The target is NPC intracellular cholesterol transporter 2 homolog a from Tetranychidae, the spider mites.

Target sequence: MIYLFLLLALINTSFAGEVNFDVCSDDLHGPTKVDVVGCEADDCTLYKGKDVTFEADFESPVDTDDLTIAVSARLFGVWQPWGKAPDKICGVNIECPLKKGQKYTYKFSTPILADYPSIRTRVKYNLKTPTGENIICFTFPVSIK

Starting minibinder sequence: NSPEEAAEFFRRMAAAYAANMNNDDDDDDFEFDNEQGEREMMRFGERFAEHMLPEQREPFLRFFRLMMERVKRKKQ

In silico complex, binder last:
């Protein structure tokens, strides 16, 4: 028992880029793990002029043939849509269809543009079905430098 | 960046300002790192204003500056 806990602790500390996150609300689902390349658990600094890659592992709560994503940043006390929503997610960011109870990984890579302001904020990612059912919704803090 | 997106951003900012006029809500999820970050955020707001109708630019920038000052006061 103690030996297994020590192994799990070492495995967790070995995962470079895993970040702590919050689920958007009690009635929504979240991922099981979020990895952002180059980030620490509570210090996710993104640098202008570089790409950021992140992955979110999750168990799908629904069956769906397709999905959409909404990305927002916390600015002035409100969630503001951030960036352009991609036209195509299936076959690019995740393999579709999703089946309820199955595990998936959502992958995303985007440049951090030079004209982004240097701020500390929180980002929100919401995956939904085309009909608006929530798949996962989570937030985590970032610093842009 | 379109006039419709800029107008919606303005409406969301105005709603947030109205909701927080008495400073009862403490939101630690947004702050400037330093003076450079503050200037860069102001420039970001000015870029949004460039996509607005001419008559909306000054009202937007006035609200944007007020919101920035509120964030600065929270950083104590």
């Amino acid at each position: 028992m103690i030996y297994l806990f020590l192994l799990l602790a070492l495995i967790n500390t070995s995962f470079a880029g895993e970040v702590n996150f919050d689920v958007c609300s009690d009635d929504l689902h979240g991922p099981t793990k979020v990895d952002v390349v180059g980030c620490e658990a509570d210090d996710c600094t993104l640098y202008k002029g570089k790409d950021v890659t992140f992955e979110a592992d999750f168990e799908s709560p629904v069956d769906t043939d397709d999905l959409t994503i909404a990305v927002s940043a916390r600015l002035f006390g409100v969630w503001q849509p951030w960036g352009k929503a991609p036209d195509k997610i299936c076959g690019v960011n995740i393999e579709c269809p999703l089946k309820k109870g199955q595990k998936y990984t959502y992958k995303f890579s985007t440049p951090i543009l030079a004209d982004y302001p240097s701020i500390r904020t929180r980002v929100k990612y919401n995956l939904k079905t085309p009909t608006g059912e929530n798949i996962i919704c989570f937030t985590f803090p970032v610093s842009i430098k | 960046n379109s006039p419709e997106e800029a107008a919606e951003f303005f409406r969301r900012m105005a709603a947030a300002y109205a909701a927080n006029m008495n400073n009862d809500d403490d939101d630690d999820d947004f702050e400037f790192d330093n003076e450079q970050g503050e200037r860069e955020m102001m420039r970001f707001g000015e870029r949004f204003a460039e996509h607005m109708l001419p008559e909306q630019r000054e009202p937007f920038l006035r609200f944007f500056r007020l919101m920035m000052e509120r964030v600065k006061r929270k950083k104590q």

All structures here are computed, and every effect on binding is a prediction that no experiment has tested.

## Step 1

What happens with lysine in place of the binder's Arg12 and glutamate in place of Asp29?

Result: The pair is predicted to be neutral, so the starting design remains the current lead. In helix 1, Arg12 rests on target Pro81, whereas lysine touches Val78 and hydrogen-bonds to the Trp79 backbone. In the loop, Glu29 keeps the salt bridge to target Arg122 but loses the backbone bond and packing there, along with contact with Arg74.

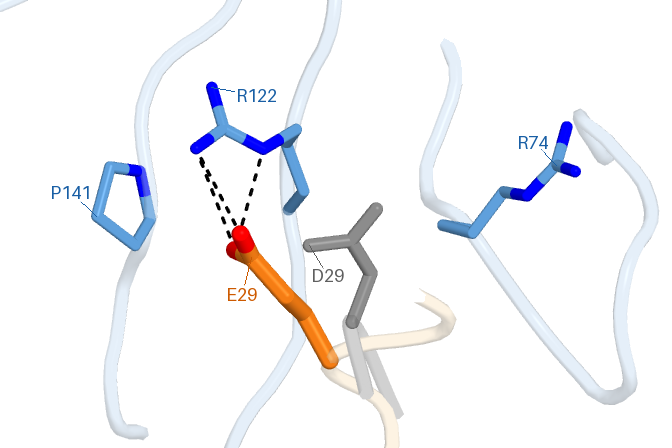
Glutamate (new, orange) in place of Asp29 (old, gray), with target Arg74, Arg122 and Pro141 in blue. Each close-up shows one of several predicted models, with close polar atoms joined by dashes; the discussion ignores those that don't recur across predictions.

## Step 2

How does leucine fare in place of Glu40, in helix 2?

Result: The variant is expected to be a weaker binder and is dropped. Glu40 pairs with target Lys48, lies against Pro117 and hydrogen-bonds to Ser118. Leucine's side chain offers neither charge nor hydrogen bonds, which may be why no reliable complex emerges.

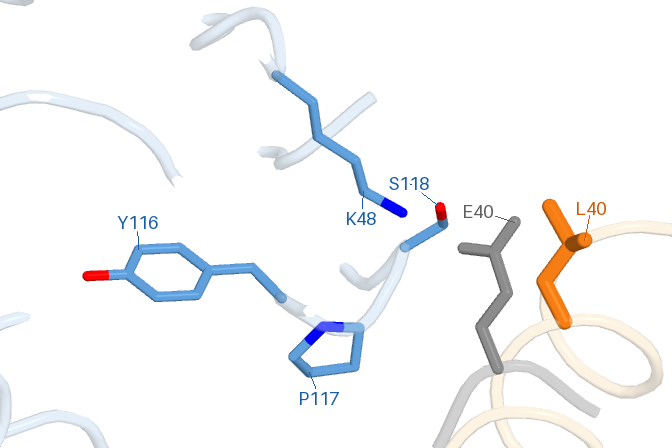
Leucine in place of Glu40, near target Lys48, Pro117 and Ser118.

## Step 3

What about proline in place of Ala16 and serine in place of Asp29?

Result: Weaker binding is predicted, and the lead stays. Ala16 only grazes target Phe76 and Val78, while Asp29 forms a salt bridge with Arg122. Proline could distort helix 1 and serine removes that charge, but the variant's placement is too uncertain to separate these explanations.

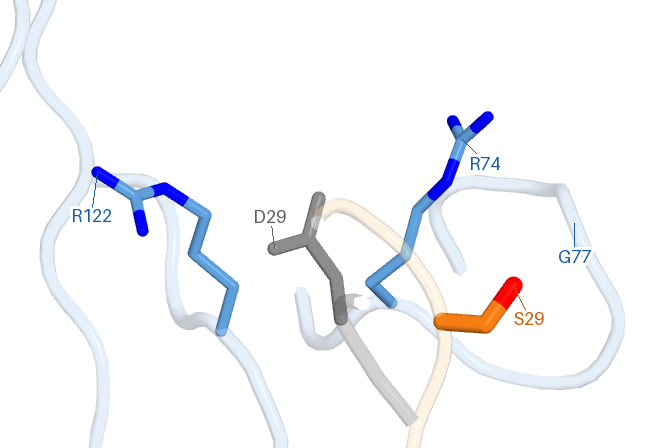
Serine in place of Asp29, near target Arg74, Gly77 and Arg122.

## Step 4

What does isoleucine do in place of Met67, in helix 3?

Result: This swap is predicted to be deleterious and is not kept. Met67 is among the hydrophobic side chains surrounding target Phe76. The variant has no dependable docking position, perhaps because stiff, branched isoleucine follows the ring less well than flexible methionine.

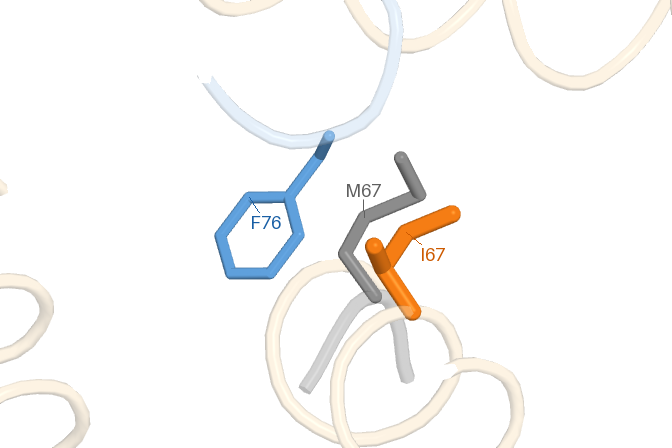
Isoleucine in place of Met67, beside target Phe76.

## Step 5

How does the design respond to tryptophan in place of Met41, in helix 2?

Result: It is predicted to bind much more weakly, so methionine stays. Met41 nestles against target Leu75, Phe76 and Pro117. Tryptophan is probably too bulky for this space, although the modeled complex is too uncertain to show a clash.

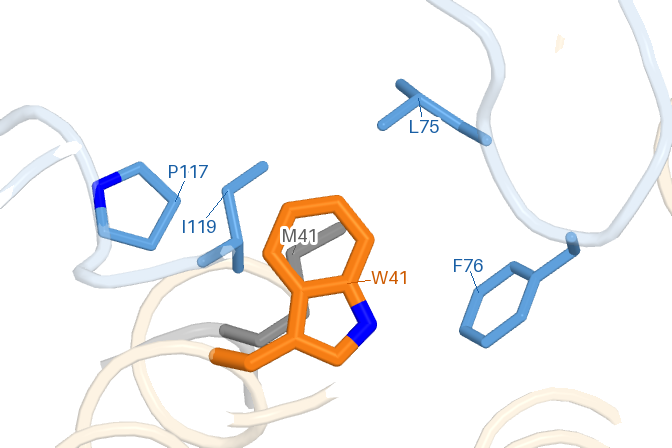
Tryptophan in place of Met41, among target Leu75, Phe76, Pro117 and Ile119.

## Step 6

What follows from lysine in place of Phe44, also in helix 2?

Result: Predicted binding hardly changes, and the lead stands. Phe44 leans on target Trp82, while lysine reaches Pro117 instead. The binder's acidic loop also shifts, with Asp26 taking over the salt bridge to target Arg74 from Asp27, which suggests that its aspartates can substitute for one another.

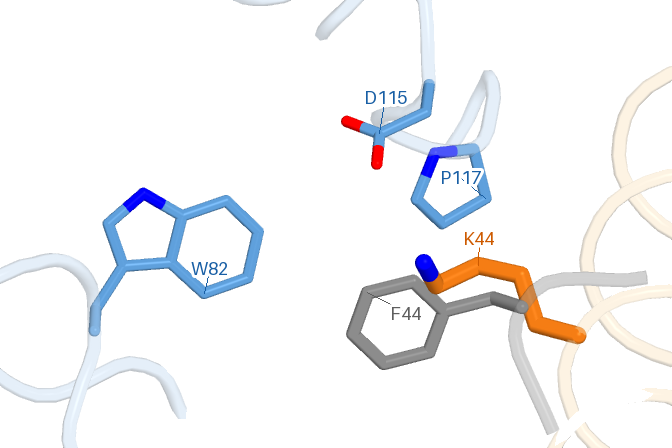
Lysine in place of Phe44, near target Trp82, Asp115 and Pro117.

## Step 7

What if tyrosine goes in place of both Asp27 and Gly37?

Result: A weaker binder is expected, and neither swap is kept. Asp27, in the loop, pairs with target Arg74 and bonds to the Gly77 backbone; Gly37, in helix 2, just brushes Ser118. A large ring may not fit where glycine sits, but the variant cannot be placed reliably and neither swap is tested alone.

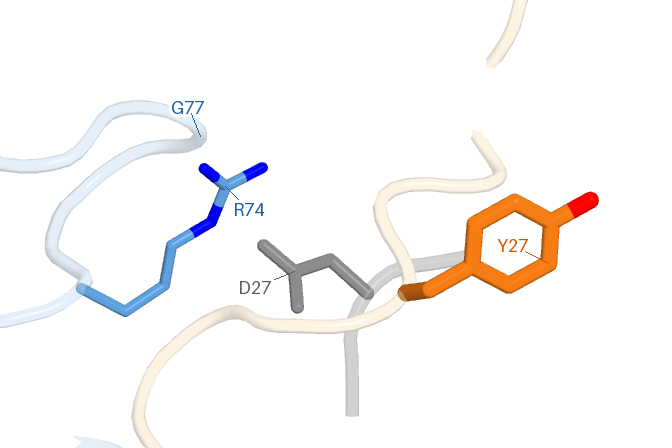
Tyrosine in place of Asp27, near target Arg74 and Gly77.

## Step 8

What comes of leucine in place of Asp29 with isoleucine in place of Glu40?

Result: The pair is predicted to be strongly deleterious and is discarded. The original carboxylates pair with target Arg122 and Lys48, respectively. Hydrophobic replacements can form neither salt bridge, which plausibly explains the lack of a convincing complex and agrees with step 2.

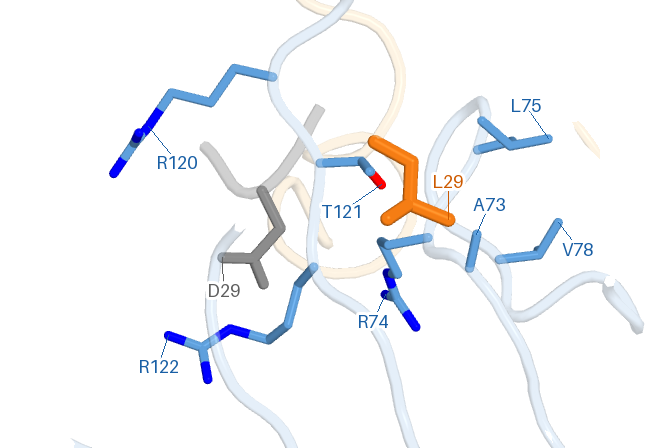
Leucine in place of Asp29, laid onto the earlier design's pose near target Arg74, Arg120 and Arg122.

## Step 9

How does leucine do in place of Phe64, in helix 3?

Result: The design is predicted to bind more weakly, leaving the lead unchanged. Phe64 meets the ring of target Phe76, and with leucine the binding arrangement becomes uncertain. A broad aromatic face seems to serve better here than a smaller aliphatic group.

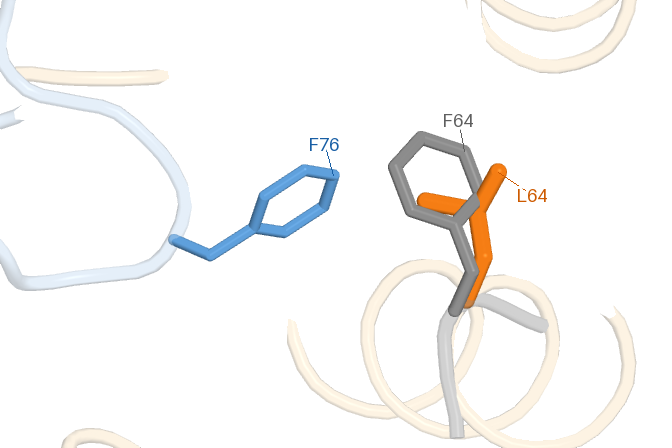
Leucine in place of Phe64, beside target Phe76.

## Step 10

And leucine in place of Met41?

Result: This swap is predicted to be neutral and is not adopted. Leucine keeps methionine's contacts with target Phe76 and Pro117 and trades Leu75 for Ile119. Taken with step 5, this suggests a site suited to medium-sized hydrophobic side chains.

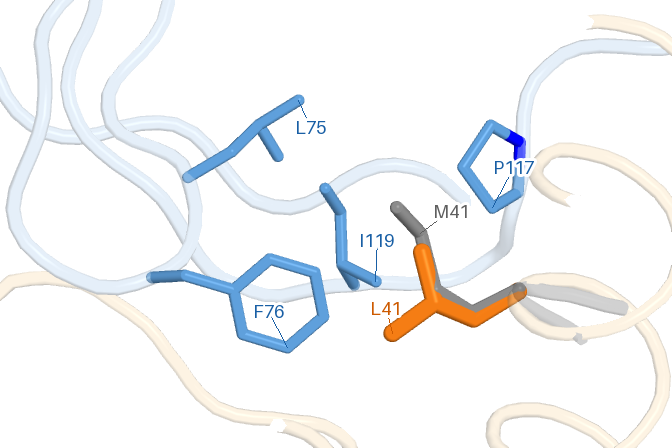
Leucine in place of Met41, among target Leu75, Phe76, Pro117 and Ile119.

## Step 11

What happens with aspartate in place of Arg12 and glutamate in place of Asp29?

Result: This variant is expected to be a weaker binder and is set aside. It differs from the step 1 variant only at position 12, which implicates the aspartate. No trustworthy structure shows the cause, but this short acid is poor in helices and may not reach target Pro81 or Val78 as arginine and lysine do.

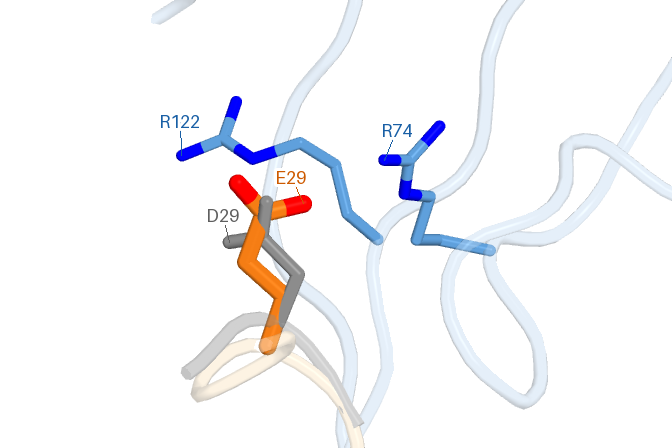
Glutamate in place of Asp29, near target Arg74 and Arg122.

## Step 12

What about aspartate in place of Glu31 and glutamine in place of Phe32, both in the loop?

Result: No real change in binding is predicted, so the lead holds. Asp31 loses glutamate's packing against target Arg120 but keeps the hydrogen bond between their backbones, which needs no particular side chain. Gln32, like phenylalanine, only skims target Ser118 and Ile119.

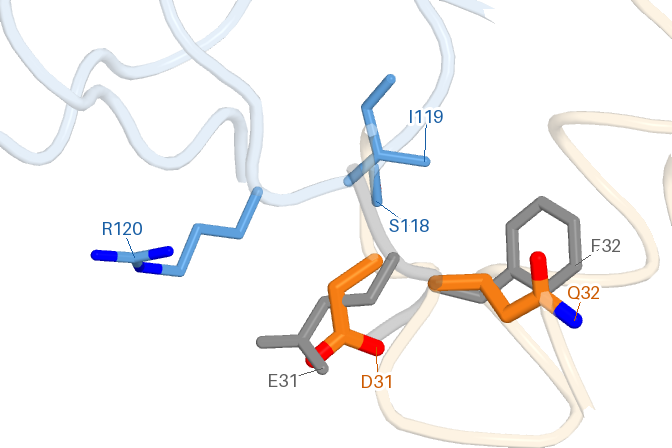
Aspartate and glutamine in place of Glu31 and Phe32, near target Ser118, Ile119 and Arg120.

## Step 13

How do glutamine in place of Asp27 and serine in place of Phe44 fare?

Result: Together they are predicted to be neutral and are not retained. Gln27 gives up target Arg74 and Gly77, and Ser44 loses the packing on Trp82. The binder's Asp29 now bonds to the backbone of target Phe76 and Gly77, possibly compensating.

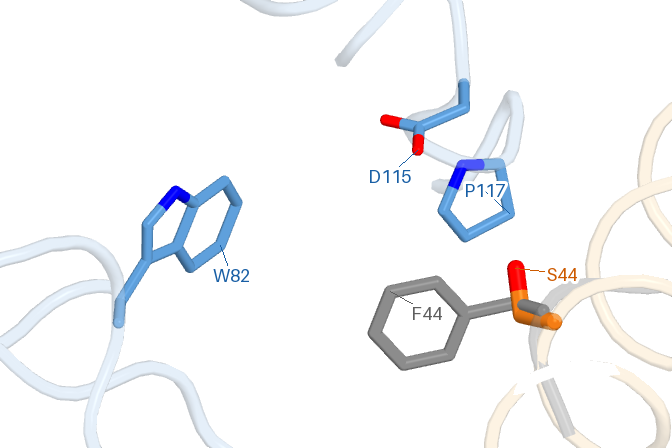
Serine in place of Phe44, near target Trp82, Asp115 and Pro117.

## Step 14

What follows from proline in place of Arg12 and isoleucine in place of Glu31?

Result: The variant is predicted to bind about as tightly as the current lead, which stays. Pro12 leaves target Pro81 and only brushes Val78 and Gln80, so a positive charge seems dispensable here. Ile31 preserves both the backbone bond and the packing with target Arg120, despite having no charge.

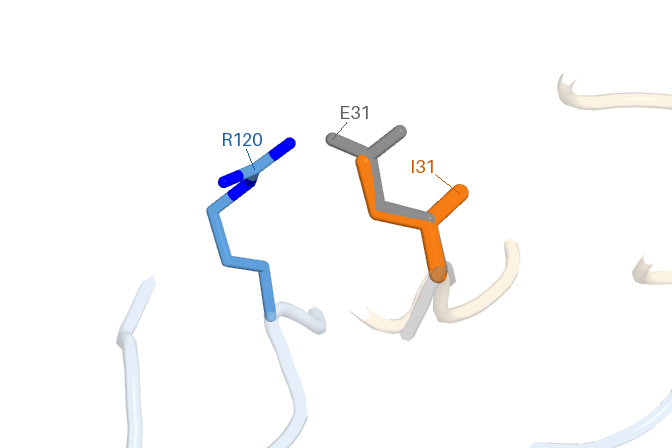
Isoleucine in place of Glu31, beside target Arg120.

## Step 15

What do phenylalanine in place of Asp27 and tyrosine in place of Phe64 do?

Result: The pair is predicted to be beneficial, and this design becomes the current lead. Phe27 still lies against target Gly77 but lacks aspartate's bond there and its salt bridge to Arg74. Tyr64 keeps an aromatic ring on target Phe76, which the binder's Phe9 now touches too. Fuller enclosure of Phe76 may help, though neither swap can be credited alone.

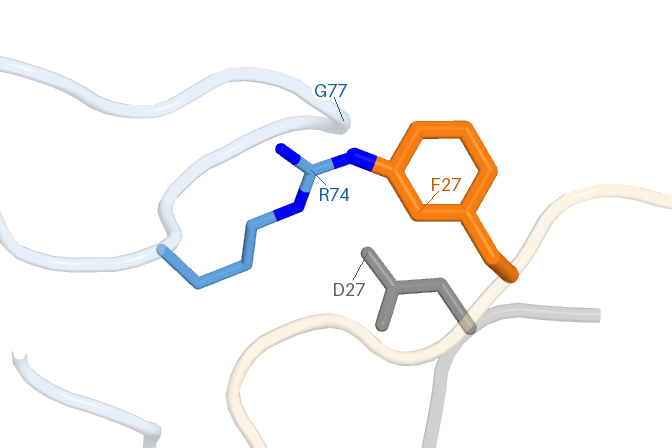
Phenylalanine in place of Asp27, near target Arg74 and Gly77.

## Step 16

What about leucine in place of Asp28 and tryptophan in place of Phe44?

Result: This design is expected to be a stronger binder and takes over as lead. Asp28 only grazes target Arg74, and Leu28 makes no lasting contact. Trp44 covers target Leu75, Trp82 and Pro117, as Phe44 does in the preceding lead, while the binder's Phe27 gains a backbone bond to Gly77. The larger ring may fill this hydrophobic patch better, but the swaps are not tested separately.

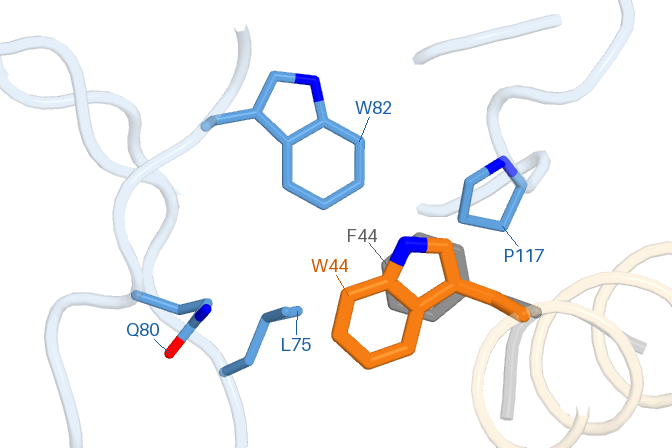
Tryptophan in place of Phe44, near target Leu75, Trp82 and Pro117.

## Step 17

What happens with glutamine in place of Arg12 and histidine in place of the loop's Phe30?

Result: Much weaker binding is predicted, and both swaps are dropped. Gln12 keeps contact with target Val78 but loses the bond that arginine now makes to the Trp79 backbone. Phe30 sits among target Leu75, Phe76, Ile119 and Thr121; histidine loses Ile119 and bonds to the Phe76 backbone. Burying a polar ring may be costly, though glutamine could also contribute.

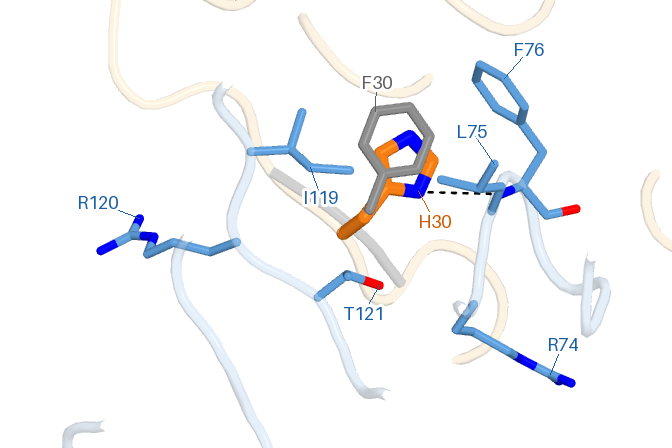
Histidine in place of Phe30, among target Leu75, Phe76, Ile119 and Thr121.

## Step 18

How does methionine fare in place of Phe30?

Result: The design is predicted to bind more tightly and becomes the current lead. Methionine keeps target Leu75, Phe76 and Ile119 while giving up Thr121. The binder's Phe9 gains contact with Leu75 and its Phe32 with Ile119, although Asp29 loses a salt bridge to Arg74. A flexible hydrophobic chain may let its neighbors settle closer.

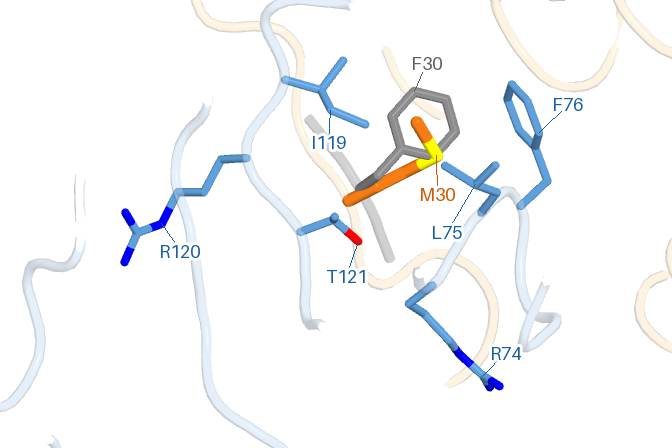
Methionine in place of Phe30, among target Leu75, Phe76, Ile119 and Thr121.

## What the target wants

The best design overall comes from step 18 and carries Phe27, Leu28, Met30, Trp44 and Tyr64. It is predicted to bind much more tightly than the starting design.

Final sequence: NSPEEAAEFFRRMAAAYAANMNNDDDFLDMEFDNEQGEREMMRWGERFAEHMLPEQREPFLRFYRLMMERVKRKKQ

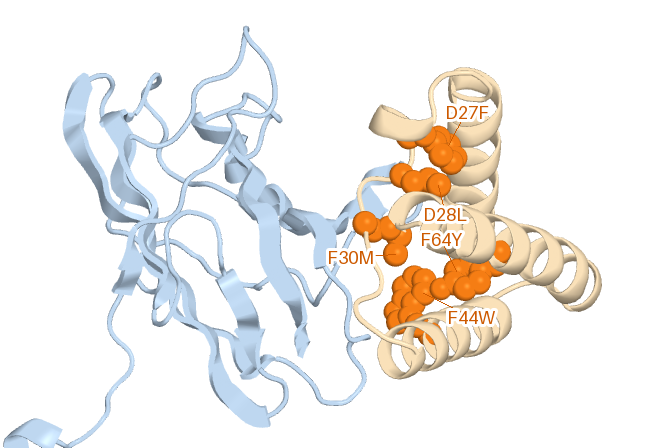
The final complex, with the target pale blue, the binder pale orange and side chains that differ from the start as orange spheres.

The predictions favor a hydrophobic cradle for target Phe76 and neighboring Leu75 and Ile119. Helix 3 supplies Tyr64, Met67, Met68 and Val71, while Phe9, Met13, Leu28, Met30 and Met41 contribute from elsewhere in the binder. Position 64 appears to need an aromatic ring, position 41 a medium-sized hydrophobic chain, and positions 30 and 67 do best with methionine among the residues tried. Position 44 is more tolerant, with tryptophan against target Trp82 and Pro117 in the best design.

On the polar side, the predictions favor keeping the binder's Glu40 for target Lys48 and Ser118. Its residues 27 and 31 bond through their backbones to target Gly77 and Arg120, and neither needs an acidic side chain.

The swaps to avoid, on these predictions, are tryptophan at 41, leucine at 40 or 64, isoleucine at 67 and aspartate at 12. Histidine at 30, proline at 16, tyrosine at 37 and uncharged residues at 29 are also suspect, though each is seen only alongside another swap.